The target is a DUF985 domain-containing protein from Paracoccaceae, or possibly one domain of it. The binder is a nanobody, and residues are numbered sequentially along each chain rather than by an antibody scheme.

Target sequence: MTPTPEHYIKALNLEPHAEGGWYNRKWREDDGTERGSASAIYYLLEEGQKSAWHRNTFAEMWLWHAGHPLIIETCSDQDGPVSRQTVDQLHPQGFVAKDLWQTARPVSGWTLVTCVVSPGFDVSGWELAPEGWAPSAGLKA

Starting nanobody: DVQLVESGGGLVQPGGSLRLSCAASESLSSIKFMAWYRQGPGEQRELVAVISRGAVTMYADSVKGRFTISRDNAKNMVYLLMSNLRPEDTAVYYCNRTNQEPWGQGTQVTVSS

In silico complex, binder last:
Amino acid sequence: MTPTPEHYIKALNLEPHAEGGWYNRKWREDDGTERGSASAIYYLLEEGQKSAWHRNTFAEMWLWHAGHPLIIETCSDQDGPVSRQTVDQLHPQGFVAKDLWQTARPVSGWTLVTCVVSPGFDVSGWELAPEGWAPSAGLKA
Amino acid sequence: DVQLVESGGGLVQPGGSLRLSCAASESLSSIKFMAWYRQGPGEQRELVAVISRGAVTMYADSVKGRFTISRDNAKNMVYLLMSNLRPEDTAVYYCNRTNQEPWGQGTQVTVSS
């Protein structure tokens, strides 16, 4: 039986994420600081969902697990060129440096990933782009 | 521009509760995200809670389990219910459309015995 998004949502106890999609935090490395040295979530995007444009004061790795390929787009500012990574079964690791604007969406269907961040995630280091915000520049050639 | 007016702050003892209100000058129903921020003395303004149009919420770890953000799109109001308040929650609290000008004047919360 091929797992569906609903199967993963139930099995992994995923909840809606304000950025979009579904998540559950499964791990945080406690190093005595409020945020910890790293944390990880499962993250699922269904068809038509995306990780809204946001930026973080921490670095992030996207690790593909299942479903369809995921496109990750980044830019340093609204006027700068957009860079694109695709993560999939053959190339499962994507990296986003701190302070880059980023968004992600499945190429088609749905995608399940793990997102690992360092230092650990907290909303104090997370900034959603304003409503209507999008890069004005096209993809980097 | 959306004008935002915060209210409901005050002096409260540790362990107490307050409900902050934010009145918006325009309909919230088209605004994807609303948030509460706070700024303590000598500190940077920090995000405390965010709520999407679909009522999906996220919180800073320092307030999770104690604060609840909500929105009433029909009344153009955003709320922050704060419980089990601690001295470190002392700050000026602001609501916003996720870090966009203009900011309101904020409402002062002081937690002190």

The site combines strand and loop residues, chiefly from the target's Glu15 to Gly20 and Phe121 to Glu131. Its surface mixes nonpolar side chains, including Val123, Trp126 and Leu128, with the acids Asp122, Glu127 and Glu131. Every structure and outcome here is computed, with nothing measured in a laboratory. Each variant is built on and compared with the best design so far, called the incumbent. Substitutions are always in the nanobody, and the residues they contact belong to the target.

The first variant changes Phe33 to Trp in CDR1 and Asn99 to Ser in CDR3, and is predicted to bind much more tightly. Phenylalanine rested against the target's Ala18 and Leu128. Tryptophan keeps Leu128, reaches Ala52 and Glu131, and hydrogen bonds to the Ala18 backbone. Its indole offers a broader face and an NH donor, which plausibly suits nonpolar surface bordered by exposed backbone. Ser99 preserves the hydrogen bond to Glu127 with a shorter side chain. The credit cannot be divided, and both substitutions are kept.

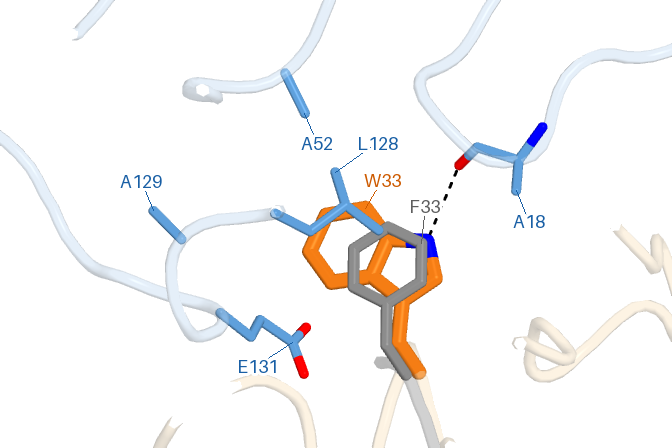
Phe33 to Trp beside the target's Ala18, Ala52, Leu128 and Glu131, with the old side chain gray, the new one orange and target residues blue. The close-ups each come from a single predicted structure, whose polar contacts are dashed; only those that persist from model to model count as bonds in the text.

Ser30 to Ile with Lys32 to Asn, both in CDR1, is predicted to bind more weakly. Position 30 only grazes Glu131 either way, while Asn32 retains lysine's contact and backbone hydrogen bond with it. These contacts do not explain the decline, though losing a positive charge beside a glutamate may contribute.

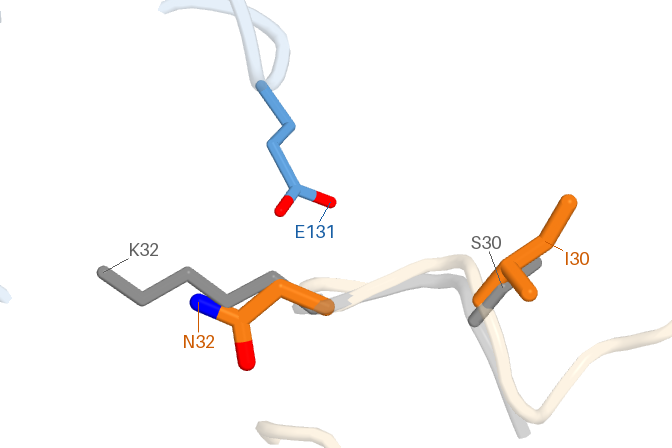
Lys32 to Asn and Ser30 to Ile near the target's Glu131.

Val56 to Ile in CDR2 and Gln100 to Arg in CDR3 give tighter predicted binding. Isoleucine meets the same Pro16, His17 and Ala18 as valine, with one more carbon. Arginine keeps glutamine's contact with Pro130 and adds a hydrogen bond to the Glu131 backbone; a long, positive donor seems well matched to this acidic stretch. The variant becomes the incumbent.

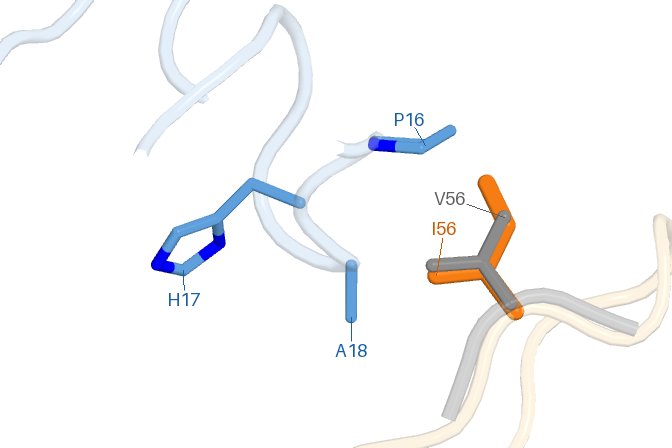
Val56 to Ile beside the target's Pro16, His17 and Ala18.

With Lys32 to Arg and Arg97 to Gly, the nanobody is predicted to bind far more weakly. Arg32 holds on to Glu131 but brings its charge near the target's Lys50. Arg97, in CDR3, only brushed Pro130 and Glu131, and glycine loses the latter. Charge repulsion or a floppier CDR3 could be responsible.

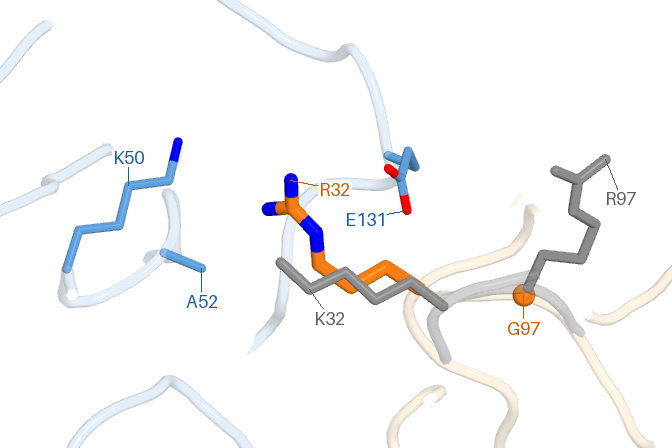
Lys32 to Arg and Arg97 to Gly with the target's Lys50, Ala52 and Glu131.

Combining Trp33 to Asn, Val50 to Ile and Arg100 to Met weakens predicted binding sharply. The model cannot place this variant reliably, so its contacts are unknown. It gives up the indole and the arginine donor while enlarging the CDR2 residue that lies against Trp126, and any of these might unsettle the fit.

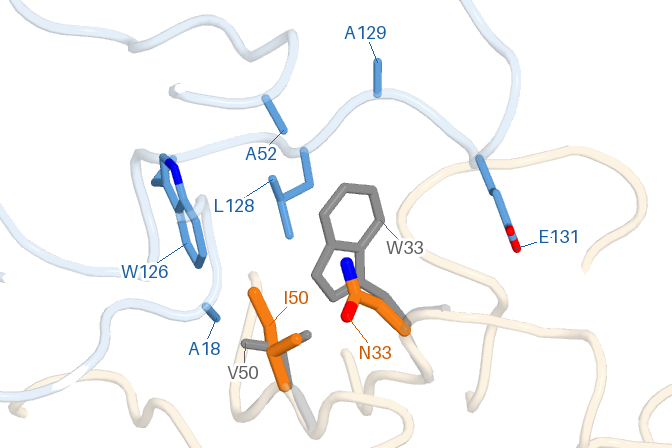
Trp33 to Asn and Val50 to Ile laid onto the incumbent's pose, near the target's Ala18, Trp126 and Leu128.

Two reversions, Ile56 to Val and Ser99 to Asn, are predicted to make binding much weaker. Valine here falls short of Ala18, and asparagine still hydrogen bonds to Glu127 but no longer packs against it. Elsewhere, the nanobody's Glu46 leaves Ser124 and its Thr98 loses a hydrogen bond to the Ala129 backbone. Trp33 and Arg100 are both present, so they appear to need support from the residues around them.

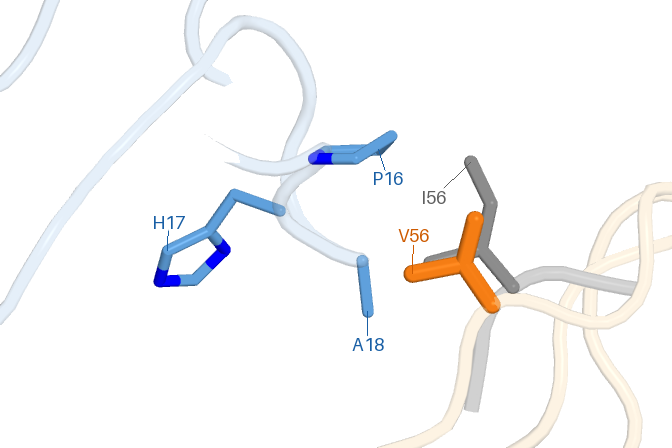
Ile56 to Val beside the target's Pro16, His17 and Ala18.

Ser30 to Gly together with Val50 to Arg is also predicted to bind far more weakly, and no dependable pose emerges. Ser30 scarcely met the target, whereas Val50 sat against Trp126. A long, charged side chain in that nonpolar contact is the likelier cause.

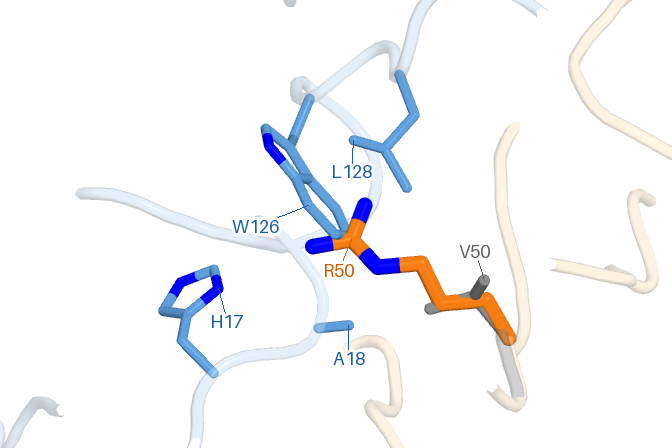
Val50 to Arg laid onto the incumbent's pose, near the target's Trp126 and Leu128.

Trp33 to Tyr with Ile56 to Val brings a large loss of predicted binding. Tyrosine preserves the Ala18 hydrogen bond and the Leu128 contact but misses Ala52, while valine retains all of isoleucine's partners. In CDR3, Thr98 loses its bond to Ala129 and Ser99 lets go of Glu127. A smaller ring may seat the nanobody differently, with effects on the adjacent loop.

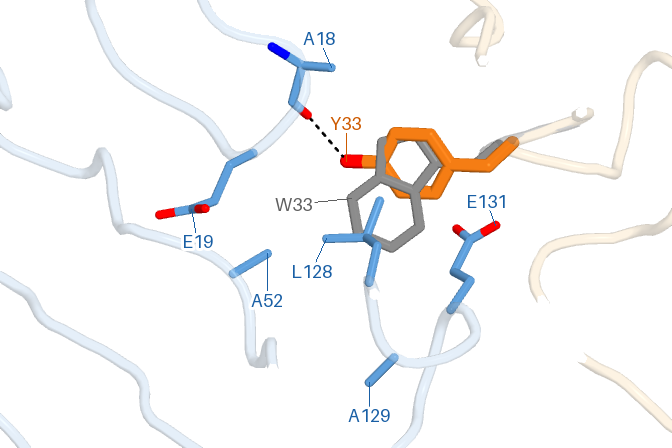
Trp33 to Tyr among the target's Ala18, Ala52, Leu128 and Ala129.

A variant carrying Trp33 to Asp and Arg100 to Val is predicted to bind much more weakly. Aspartate keeps only Leu128 and valine only Pro130. The hydrogen bonds these positions made to the Ala18 and Glu131 backbones vanish, as does that of Thr98. A carboxylate is probably a poor partner for leucine, especially with glutamates nearby.

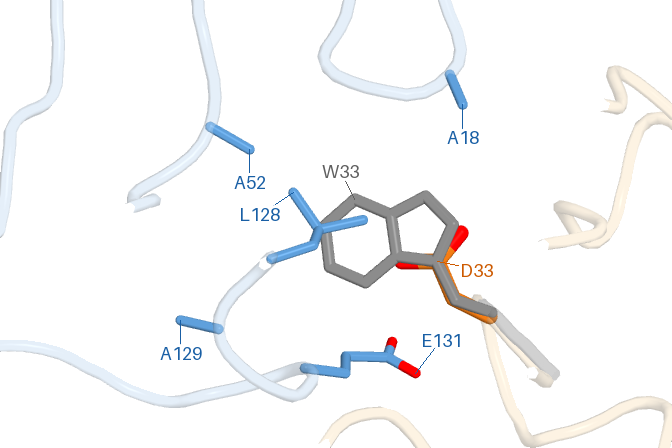
Trp33 to Asp among the target's Ala18, Ala52, Leu128 and Glu131.

When Trp33 to Tyr, Ile56 to Val and Ser99 to Asn come together, predicted binding again drops steeply. Tyrosine misses Ala52, valine keeps its partners, and Thr98 loses its bond to Ala129. Asn99 does hydrogen bond to Glu127, though without serine's packing, so that bond is apparently not enough to rescue the tyrosine and valine pair.

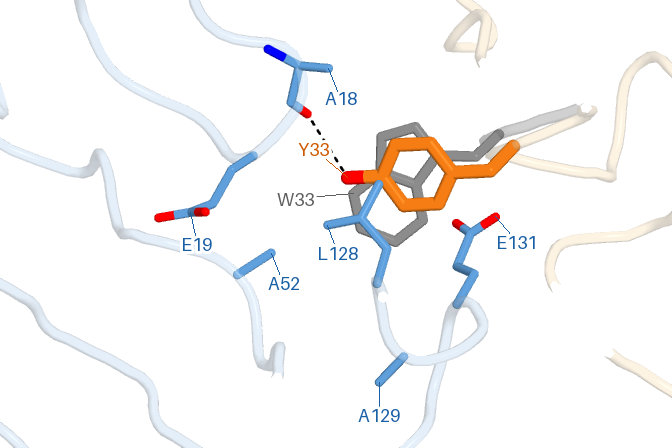
Trp33 to Tyr with the target's Ala18, Ala52 and Leu128.

Met34 to Leu in CDR1 with Ile56 to Pro is predicted to bind more tightly. Position 34 has no consistent target contact before or after, and proline keeps Pro16 while giving up His17 and Ala18. The contacts do not account for the gain. Proline may stiffen CDR2 in a useful shape, or leucine may settle the nanobody's core. Both carry forward.

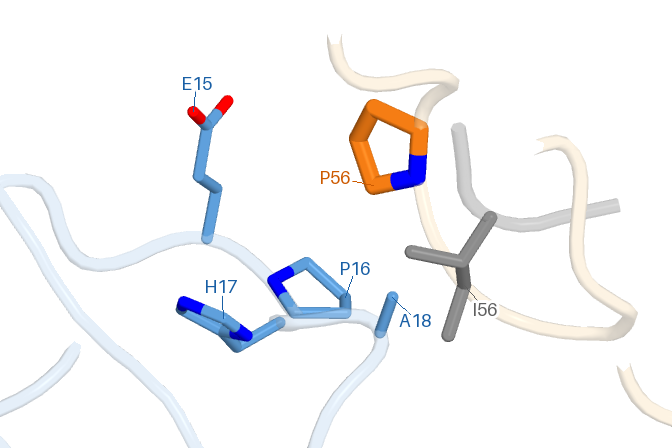
Ile56 to Pro beside the target's Pro16, His17 and Ala18.

Met58 to Tyr in CDR2, paired with Arg97 to Ile, gives far weaker predicted binding and no trustworthy pose. The flexible methionine lay among His17, Val123 and Trp126, where a rigid ring may not fit. Arg97 made only glancing contact with Pro130, but its earlier replacement also accompanied a large loss, so it may matter structurally.

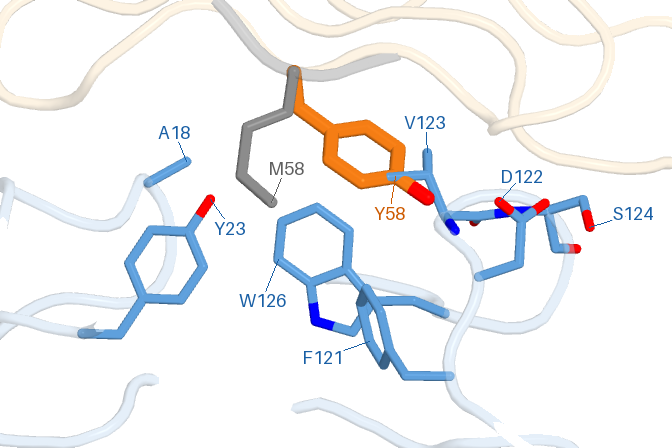
Met58 to Tyr laid onto the incumbent's pose, near the target's Phe121, Val123 and Trp126.

Ser30 to Gly, with Arg53 to Ser and Gly54 to Asn in CDR2, is predicted to tighten binding. Position 30 still only skims Glu131, and position 53 makes no lasting contact in either form. Gly54 merely brushed Pro16, but asparagine hydrogen bonds to the backbone of both His17 and Ala18 and packs against Ala18, as the nanobody's Trp33 and Ala55 now do too. A short amide is well suited to pairing with exposed peptide groups, making Asn54 the likeliest contributor. All three substitutions enter the incumbent.

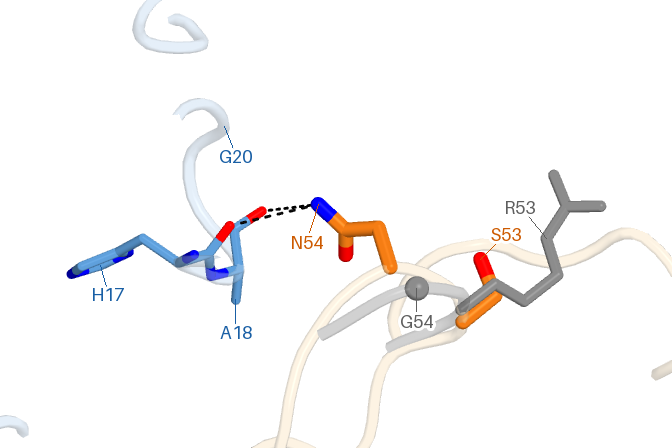
Gly54 to Asn and Arg53 to Ser near the target's His17, Ala18 and Gly20.

Predicted binding is weaker for Trp33 to Tyr with Arg100 to Ile. Tyrosine retains Ala18 and Leu128 but not Ala52 or Glu131. Isoleucine touches Pro130 yet cannot replace arginine's hydrogen bond, and Ser99 stops packing against Glu127. Both substitutions thus appear to loosen the hold around Glu131.

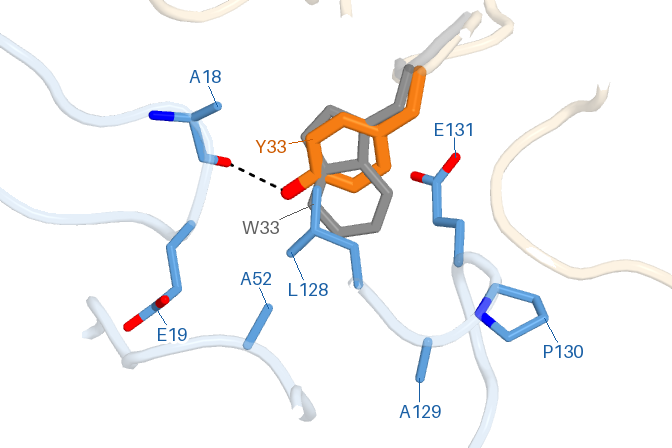
Trp33 to Tyr among the target's Ala18, Ala52, Leu128 and Glu131.

Trp33 to Leu, made alongside Tyr59 to Pro in CDR2, is predicted to bind much more weakly. Of tryptophan's partners, leucine keeps only Leu128. Tyr59 lightly touched Asp122 and Val123, and proline grazes just the latter. Asn54 also loses both hydrogen bonds, and Lys32 its packing on Glu131. Hydrophobicity alone seems insufficient at position 33, although proline may separately distort the strand leaving CDR2.

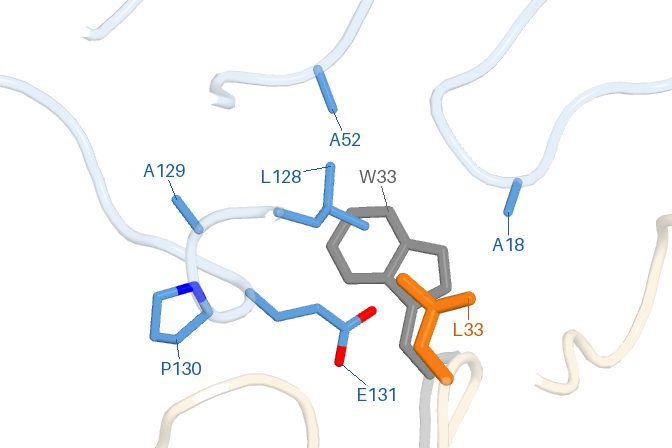
Trp33 to Leu among the target's Ala18, Ala52, Leu128 and Glu131.

Asn54 to Tyr with Ser99 to Thr yields weaker predicted binding. Threonine reproduces serine's contacts with Glu127. Tyrosine keeps the bond and packing with Ala18 but loses the His17 bond, while Trp33 and Ala55 cease to pack against Ala18. The bulkier ring may hold CDR2 away from the target.

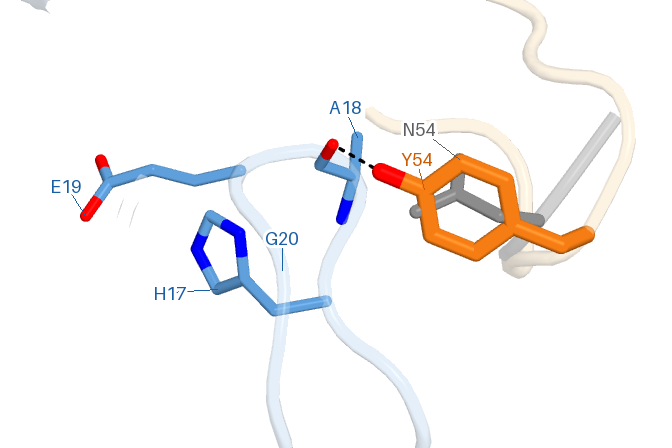
Asn54 to Tyr beside the target's His17, Ala18 and Gly20.

The best design overall is the incumbent carrying Gly30, Trp33, Leu34, Ser53, Asn54, Pro56, Ser99 and Arg100. It is predicted to bind much more tightly than the starting nanobody, and its interface is modelled with confidence.

Final nanobody: DVQLVESGGGLVQPGGSLRLSCAASESLSGIKWLAWYRQGPGEQRELVAVISSNAPTMYADSVKGRFTISRDNAKNMVYLLMSNLRPEDTAVYYCNRTSREPWGQGTQVTVSS

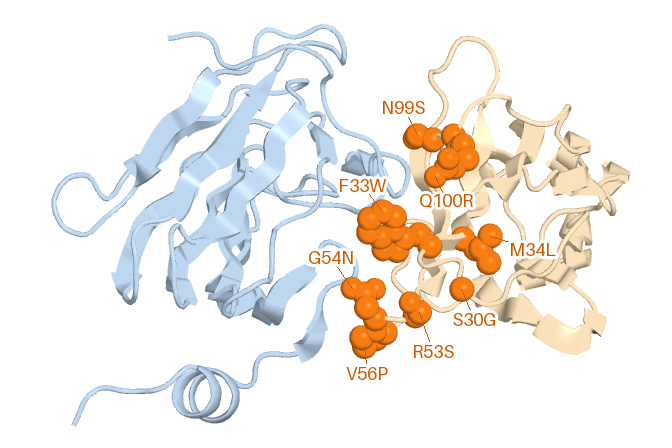
The whole final complex, with the target pale blue, the nanobody pale orange and side chains that differ from the start as orange spheres.

For this target, the predictions favor a binder that covers the nonpolar surface and hydrogen bonds to the backbone around it. Position 33 does best as tryptophan, spanning the target's Ala18, Ala52, Leu128 and Glu131. In CDR2, a compact amide at 54 pairs with the His17 and Ala18 backbone, followed by alanine and proline against Pro16. The nanobody's Leu47 and flexible Met58 cover Val123 and Trp126. In CDR3, Thr98 bonds to Ala129, a small hydroxyl at 99 meets Glu127, and arginine at 100 reaches Pro130 and Glu131.

The predictions argue against smaller residues at 33, larger or charged ones at 50, aromatic rings at 54 or 58, proline at 59, nonpolar residues at 100, and replacing Lys32 or Arg97. Because these substitutions were tried in combination, each preference is an inference, with the most evidence behind tryptophan at 33.